Q: The target is a glycosyltransferase family 4 protein from Aeromonas, possibly just one domain of it, and the binder is a nanobody, numbered sequentially along its chain.

Target sequence: MKKRCFNLAFIGRLDRHQKGLDFLTDVMKIVSERDDKFNYKLDVIGDGPYKNELIEQLSSVCNYSSNFSFCFHGWVENASNLMSQFDLIILPSRVEGIPTVLIEAIKNKVNIVAFNIDGVNKVLGPESLVTCFDTSMMADRIIDFCLSNIVTGYDKDYVDMLLNKDRFISEVFDAFNLSED

Starting nanobody: QVQLVESGGGLVQAGGSLRLSCAVSGRTDSILIMGWFRQAPGKEREFVAGIFWESGKTYVADSAKGRFTISRDNAKNSVYLQMDSLKPEDTALYYCAAIREGVIIVIGRAENYVYWGQGTQVTVSS

Predicted complex (target, then binder):
């Protein structure tokens, strides 16, 4: 019988600075070091200039940590259809507007962990927000979400306002799949 | 859709050198990592060295570090394993293998490699 494996995901443009992909490698290393009782798989969905460096850095984590693995998918049409496969979405961004992945995760009732940045902090409840830019705390929060019954809360009034104003835009973005990245 | 063909194996005396080649053909645009593995009789396949297809960054197993060098020739779509200071314990069937997009990526783990060559024999006499 194999150990439980938690399915984590990053979904978005592979831009090092804006999306905080330099943080992502460090976070996954810390997660694998702090919890050796379970396995963690990171699915990376997207494309961008940091692709090859990210794959190399995540591969280095796998060399040191037997409980970590990752899968790179590239750009995927209709990535929202994949949301139910994931236990947790990781959004380590330094800067966001209104990220499509955030709205899609809420629609699909998928948990999220993010740094406490402007925009994101108007949507997500405090259980999903991590002090910027503390990768150690983000790793602990990921483990907490995986090991417990924590559920991502969100500001219902704010999200309802966004969806009411953006229902046409949301339908256009769904047609382009993850094109907002 | 990706084909891998190894060559360059043979018999060599201890302390000698060999250069293995792996010709890569087919749809190479999805390849992320190329690796060399070896298998001695009665043993499991063992990771020897790996190379990231695009960047050329390399990883070498501890047993081969300082003696073996993996490299890639972009113009020939080929991957090489230069083996120096060979020892009798390096005797094995050597395989070229590849990891593609869409699979779990662990550079040292054979079960994550999707494409495999037929192997080329290296025999190191004492």
């Amino acid at each position: 019988m194999k150990k439980r494996c938690f399915n984590l995901a990053f979904i978005g443009r592979l831009d090092r600075h804006q999306k905080g992909l330099d943080f992502l490698t460090d976070v996954m290393k810390i997660v694998s070091e702090r919890d050796d009782k379970f396995n963690y798989k990171l699915d990376v969905i997207g494309d961008g200039p940091y692709k090859n460096e990210l794959i190399e850095q995540l591969s280095s984590v796998c060399n040191y940590s037997s409980n970590f693995s990752f899968c790179f998918h590239g750009w995927v049409e209709n990535a929202s259809n994949l949301m139910s496969q994931f236990d947790l979405i990781i959004l380590p961004s330094r800067v966001e507007g209104i990220p499509t992945v955030l709205i899609e995760a809420i629609k699909n009732k998928v948990n999220i962990v993010a740094f406490n940045i402007d925009g994101v902090n108007k949507v997500l409840g405090p259980e999903s927000l991590v002090t910027c830019f503390d990768t150690s705390m983000m790793a602990d929060r990921i483990i907490d979400f995986c090991l417990s019954n924590i559920v991502t809360g969100y500001d219902k009034d704010y999200v309802d306002m966004l969806l009411n104003k953006d229902r046409f835009i949301s339908e256009v973005f769904d047609a382009f799949n993850l094109s907002e990245d | 859709q990706v084909q891998l063909v190894e060559s360059g194996g043979g018999l060599v005396q201890a302390g000698g050198s060999l250069r293995l080649s792996c010709a890569v053909s087919g749809r190479t645009d999805s390849i992320l990592i190329m690796g060399w593995f070896r298998q001695a009789p009665g043993k499991e396949r063992e990771f020897v060295a790996g190379i990231f297809w695009e960047s050329g960054k390399t990883y070498v197993a501890d047993s081969a570090k300082g003696r073996f060098t993996i490299s890639r020739d972009n113009a020939k779509n080929s991957v090489y394993l230069q083996m120096d200071s060979l020892k009798p314990e390096d005797t094995a069937l050597y395989y070229c293998a590849a990891i593609r997009e869409g699979v779990i990526i662990v550079i040292g783990r054979a079960e994550n490699y999707v494409y495999w060559g037929q192997g080329t024999q290296v025999t190191v006499s004492s």

Where is the site?

A: It spans a helical stretch of the target from N52 to N63, strand residues K41 and S69 to F72, and loop residues H73 and G74. All structures and outcomes here are computed from models of the complex, not measured.

Q: The first round makes F52H in the nanobody's CDR2. What happens?

A: It is predicted to impair binding severely. Binder F52 rests against I55, E56 and S59 on the target helix, whereas the histidine variant cannot be placed reliably. A smaller, more polar ring probably covers that surface poorly.

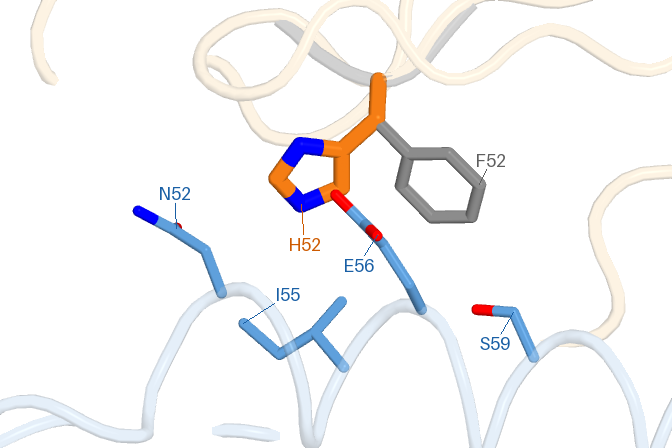
F52H is laid onto the earlier pose beside target N52, I55, E56 and S59, with the old side chain gray, the new one orange and target residues blue. In every panel, a dashed line is a polar contact in that particular model; some don't hold up in repeat predictions, and the text doesn't count them.

Q: What about F52D with G102T in CDR3?

A: The pair scores far below the starting design. No dependable pose remains, leaving both the F52 contacts and binder G102's backbone hydrogen bond with target F72 in doubt. Aspartate may be repelled by target E56, and threonine may crowd the strand; this round cannot separate them.

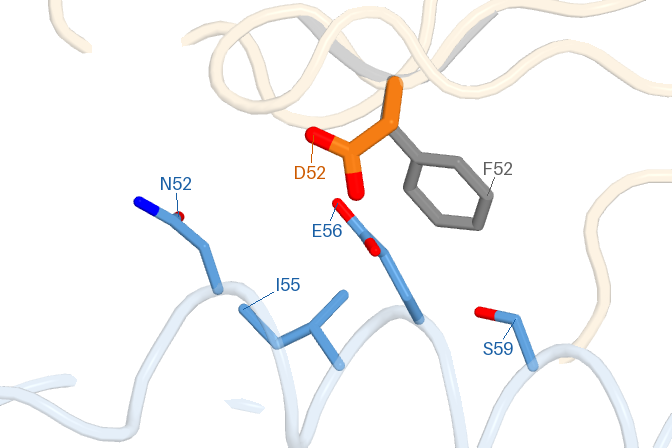
F52D is overlaid on the earlier pose near target N52, I55, E56 and S59.

Q: And E54L with K57Y, both in CDR2?

A: The predicted effect is strongly negative. Binder E54 lies against target N52 and binder K57 against target E56, but the variant's position is uncertain. Trading two charges for greasy side chains may not suit these polar partners.

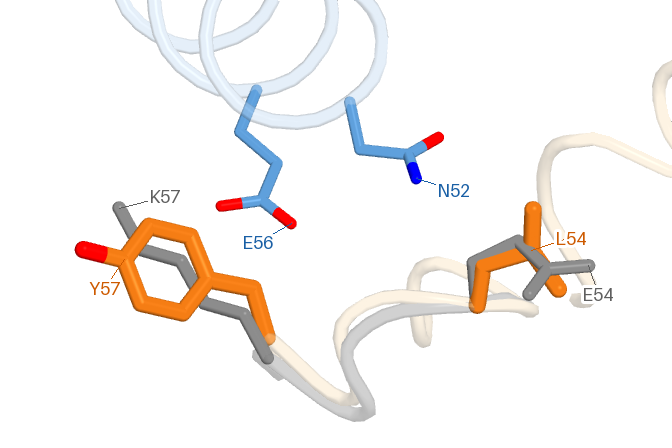
K57Y and E54L are superimposed on the earlier pose with target N52 and E56.

Q: How do E54P and Y59F, also in CDR2, fare?

A: They are predicted to be deleterious. Binder E54 meets target N52 and binder Y59 meets target N63, while the variant has no trustworthy pose. Proline could constrain the loop, and phenylalanine removes a hydroxyl near a polar residue. Either might be responsible.

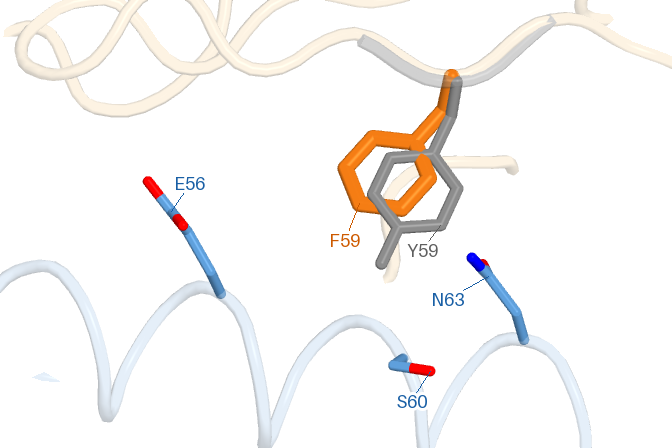
Y59F is shown with target E56, S60 and N63.

Q: Next come I33V in CDR1 and N112D in CDR3.

A: These score below the starting design. Binder I33 only grazes target S59 and binder N112 has no lasting contact, yet the variant's placement becomes unreliable. The contacts do not explain this.

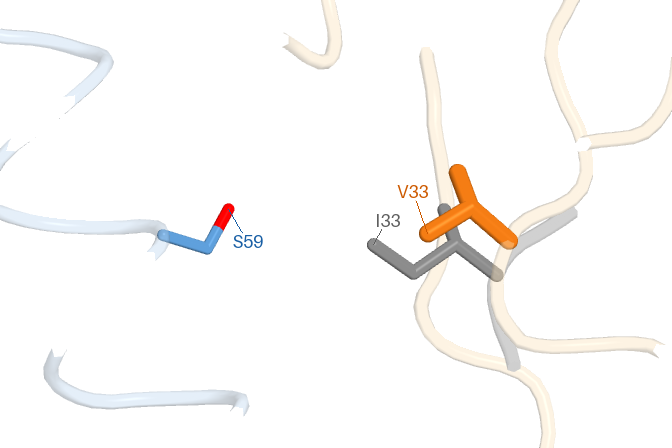
I33V appears beside target S59.

Q: What do E54G and Y59Q do?

A: They are predicted to improve binding, and both carry forward into the current lead. Binder Q59 hydrogen-bonds to target N63, where tyrosine simply leaned on it; two amides can pair as donor and acceptor. Binder G54 gives up most of the contact with target N52, while binder K57 gains a salt bridge to target E56. Removing a nearby negative charge may help that pairing, though neither substitution can be credited alone.

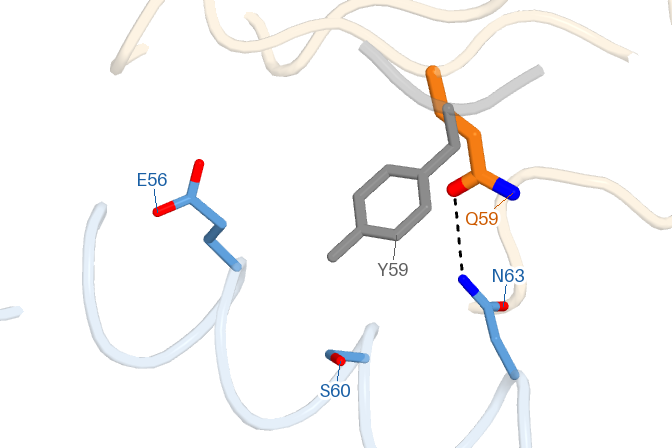
Y59Q is drawn with target E56, S60 and N63.

Q: From that lead, what about F52Y with I105R in CDR3?

A: The combination is predicted to be very harmful. In the lead, binder F52 covers the helix, and binder I105 nestles against target F70 and F72 while hydrogen-bonding to F70 backbone to backbone. The variant has no clear pose. Both substitutions bring polar groups to hydrophobic contacts, which may be costly.

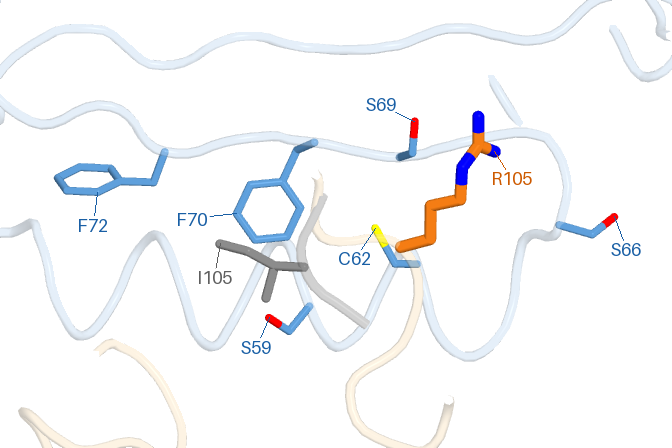
I105R is laid onto the earlier pose among target S59, C62, S66, S69, F70 and F72.

Q: And V106H alone, in CDR3?

A: It scores far above the current lead and replaces it. Valine has no persistent target contact, whereas binder H106 settles against target C62 and hydrogen-bonds to its backbone. The longer ring, with its polar nitrogens, seems to add an anchor at the end of the helix.

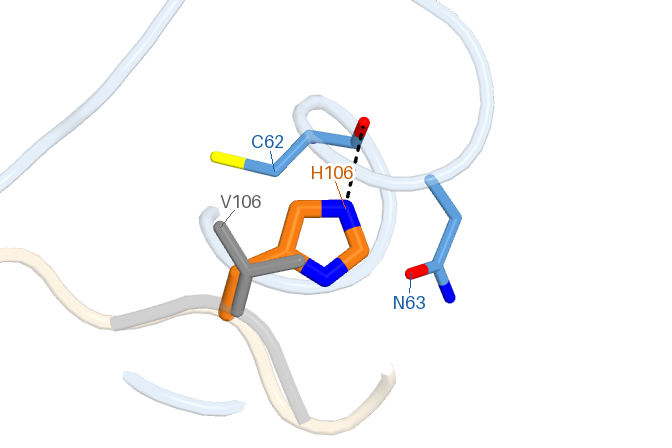
V106H is shown near target C62 and N63.

Q: What does F52D do by itself?

A: It is predicted to be highly deleterious. The phenyl ring's contacts with target I55, E56 and S59 give way to an unresolved pose. Aspartate is thus damaging even without G102T, plausibly because it removes hydrophobic cover and puts a negative charge beside target E56.

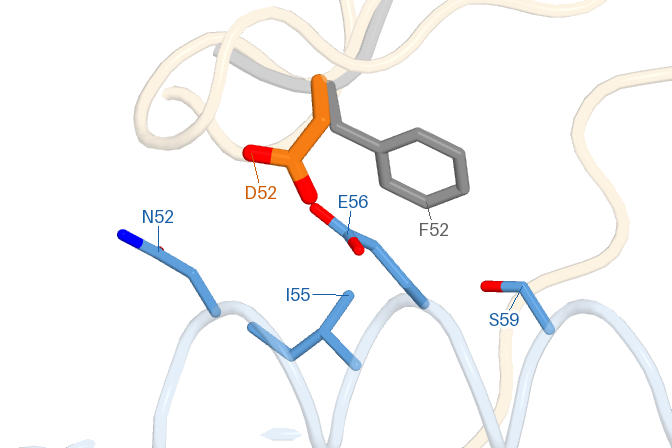
F52D is overlaid on the earlier pose with target N52, I55, E56 and S59.

Q: How about A110P in CDR3?

A: It is predicted to be neutral and is not kept. Neither alanine nor proline engages the target consistently, and the loop apparently tolerates the stiffer residue.

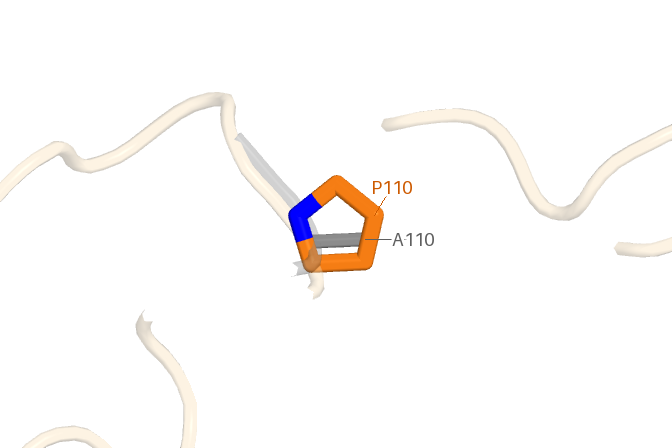
A110P is shown, with no target residue close enough to draw.

Q: What follows from G102L?

A: The predicted effect is large and negative. Binder G102 forms a backbone hydrogen bond with target F72, but with leucine the complex cannot be modeled with confidence. Such a close approach to the strand probably leaves little room for a bulky side chain.

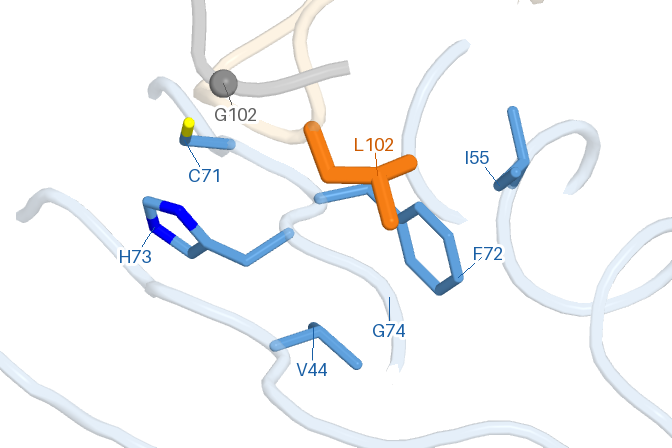
G102L is superimposed on the earlier pose among target V44, I55, C71, F72, H73 and G74.

Q: Now take L32I in CDR1 with S55G in CDR2.

A: Together they are predicted to be beneficial, and both enter the current lead. Binder I32 stays against target I55 but drops leucine's contact with target F72. Binder G55 loses serine's hydrogen bond to target E56 and only brushes that residue and N52. Lost contacts do not account for a gain; a second glycine might let CDR2 settle more easily, but the substitutions are not separated.

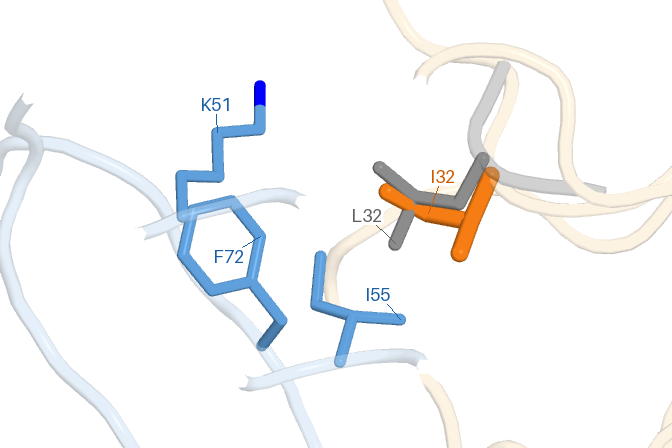
L32I is drawn beside target K51, I55 and F72.

Q: What about G55P with I104L in CDR3?

A: They score far below the current lead. Binder P55 presses on target N52, which glycine hardly reaches, and binder L104 adds target K41 to isoleucine's contact with C71. Extra contact need not mean better fit: proline may strain CDR2, although leucine could contribute too.

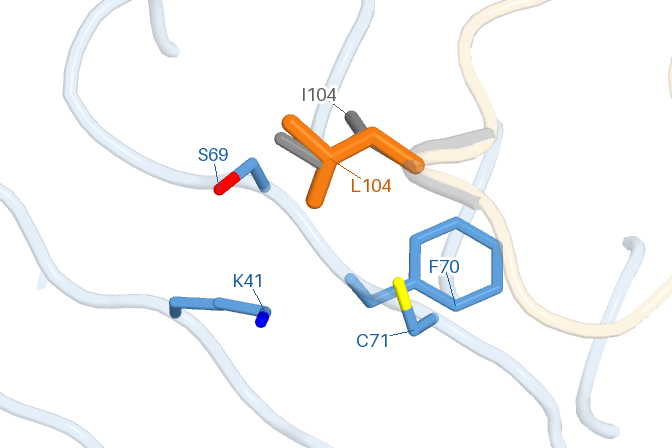
I104L appears with target K41, S69, F70 and C71.

Q: And G102S with I104F?

A: This pair is predicted to impair binding. Binder S102 keeps the backbone hydrogen bond with target F72 and adds a hydrogen bond to H73. Binder F104 spreads from target C71 onto K41 and S69. Serine evidently can be accommodated, and the contacts reveal no clear cause, though the added bulk could strain CDR3.

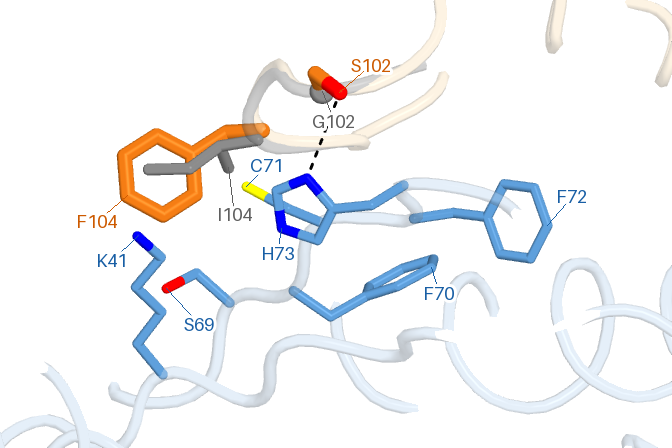
I104F and G102S are shown against target K41, S69, F70, C71, F72 and H73.

Q: How do G55A and H106I compare with the lead?

A: They are predicted to be very harmful. Binder A55 skims target N52 and E56 much as glycine does. Binder I106, however, loses histidine's contact with target C62 and only grazes S69. Given the earlier gain from V106H, that loss is the likelier cause, though alanine may also restrict CDR2.

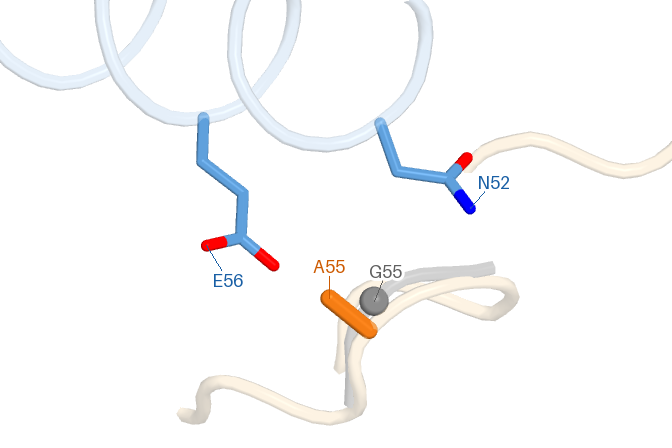
G55A is drawn near target N52 and E56.

Q: What about E101L and I105M, both in CDR3?

A: The predicted effect is negative. Binder E101 lies against target F72, while leucine makes only glancing contact with F72 and H73. Binder M105 retains the backbone hydrogen bond to target F70 and the contacts with F70 and F72. The visible loss is at 101, but methionine's flexibility could also carry a cost.

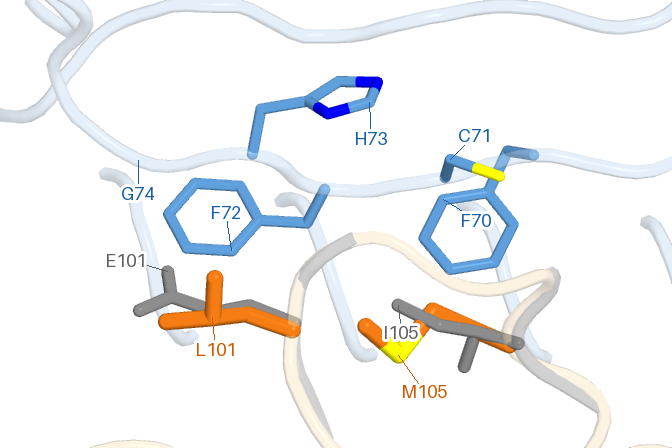
I105M and E101L are shown with target F70, C71, F72, H73 and G74.

Q: And F52R with H106V?

A: The variant scores far below the current lead. With no credible pose, neither binder F52's hold on target I55, E56 and S59 nor binder H106's on C62 can be assumed to survive. Valine undoes an earlier gain, and arginine, despite the nearby target E56, probably substitutes poorly for a hydrophobic ring.

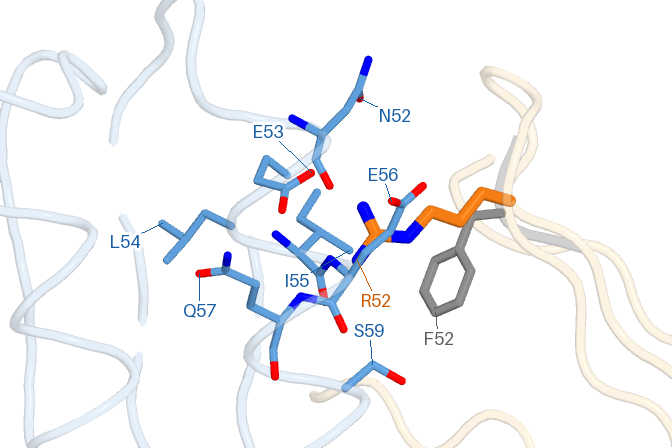
F52R is laid onto the earlier pose among target N52, E53, L54, I55, E56, Q57 and S59.

Q: Which design comes out best overall?

A: The one carrying L32I, E54G, S55G, Y59Q and V106H. It is predicted to bind far better than the starting nanobody, with a confidently modeled interface.

Final nanobody: QVQLVESGGGLVQAGGSLRLSCAVSGRTDSIIIMGWFRQAPGKEREFVAGIFWGGGKTQVADSAKGRFTISRDNAKNSVYLQMDSLKPEDTALYYCAAIREGVIIHIGRAENYVYWGQGTQVTVSS

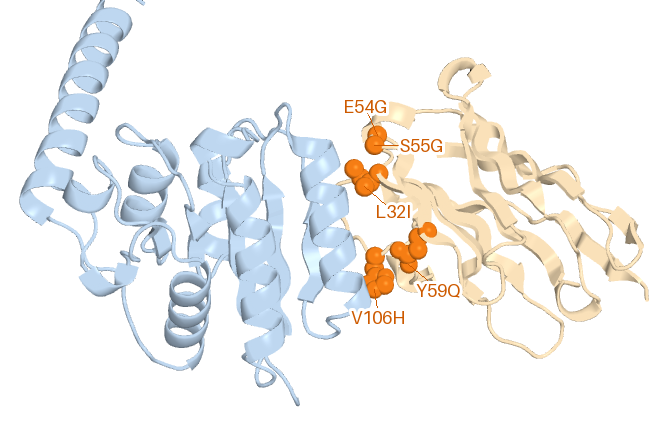
The whole final complex shows the target in pale blue, the binder in pale orange and side chains that differ from the start as orange spheres.

Q: What does this target want from a binder?

A: The predictions favor gripping the helix and the neighboring strand together. On the helix, they favor a hydrophobic ring, binder F52, over target I55, E56 and S59, with aliphatic binder I32 also against I55. Binder K57 sits by the acidic target E56, and the amide of binder Q59 hydrogen-bonds to target N63. Histidine at binder 106, against target C62, gives the clearest single gain. Glycines at binder 54 and 55 are favored too, though each arrives with another substitution.

Along the strand, the predictions favor backbone hydrogen bonds from binder G102 to target F72 and from binder I105 to target F70. Around them, binder I105 covers both phenylalanines, I104 meets target C71, and E101 rests on target F72.

They disfavor polar or charged replacements at binder 52, bulk at 102 and branched aliphatic residues at 106. On evidence from paired substitutions only, they also argue against proline at 54 or 55, arginine at 105, and replacing I104 just to reach more of the target.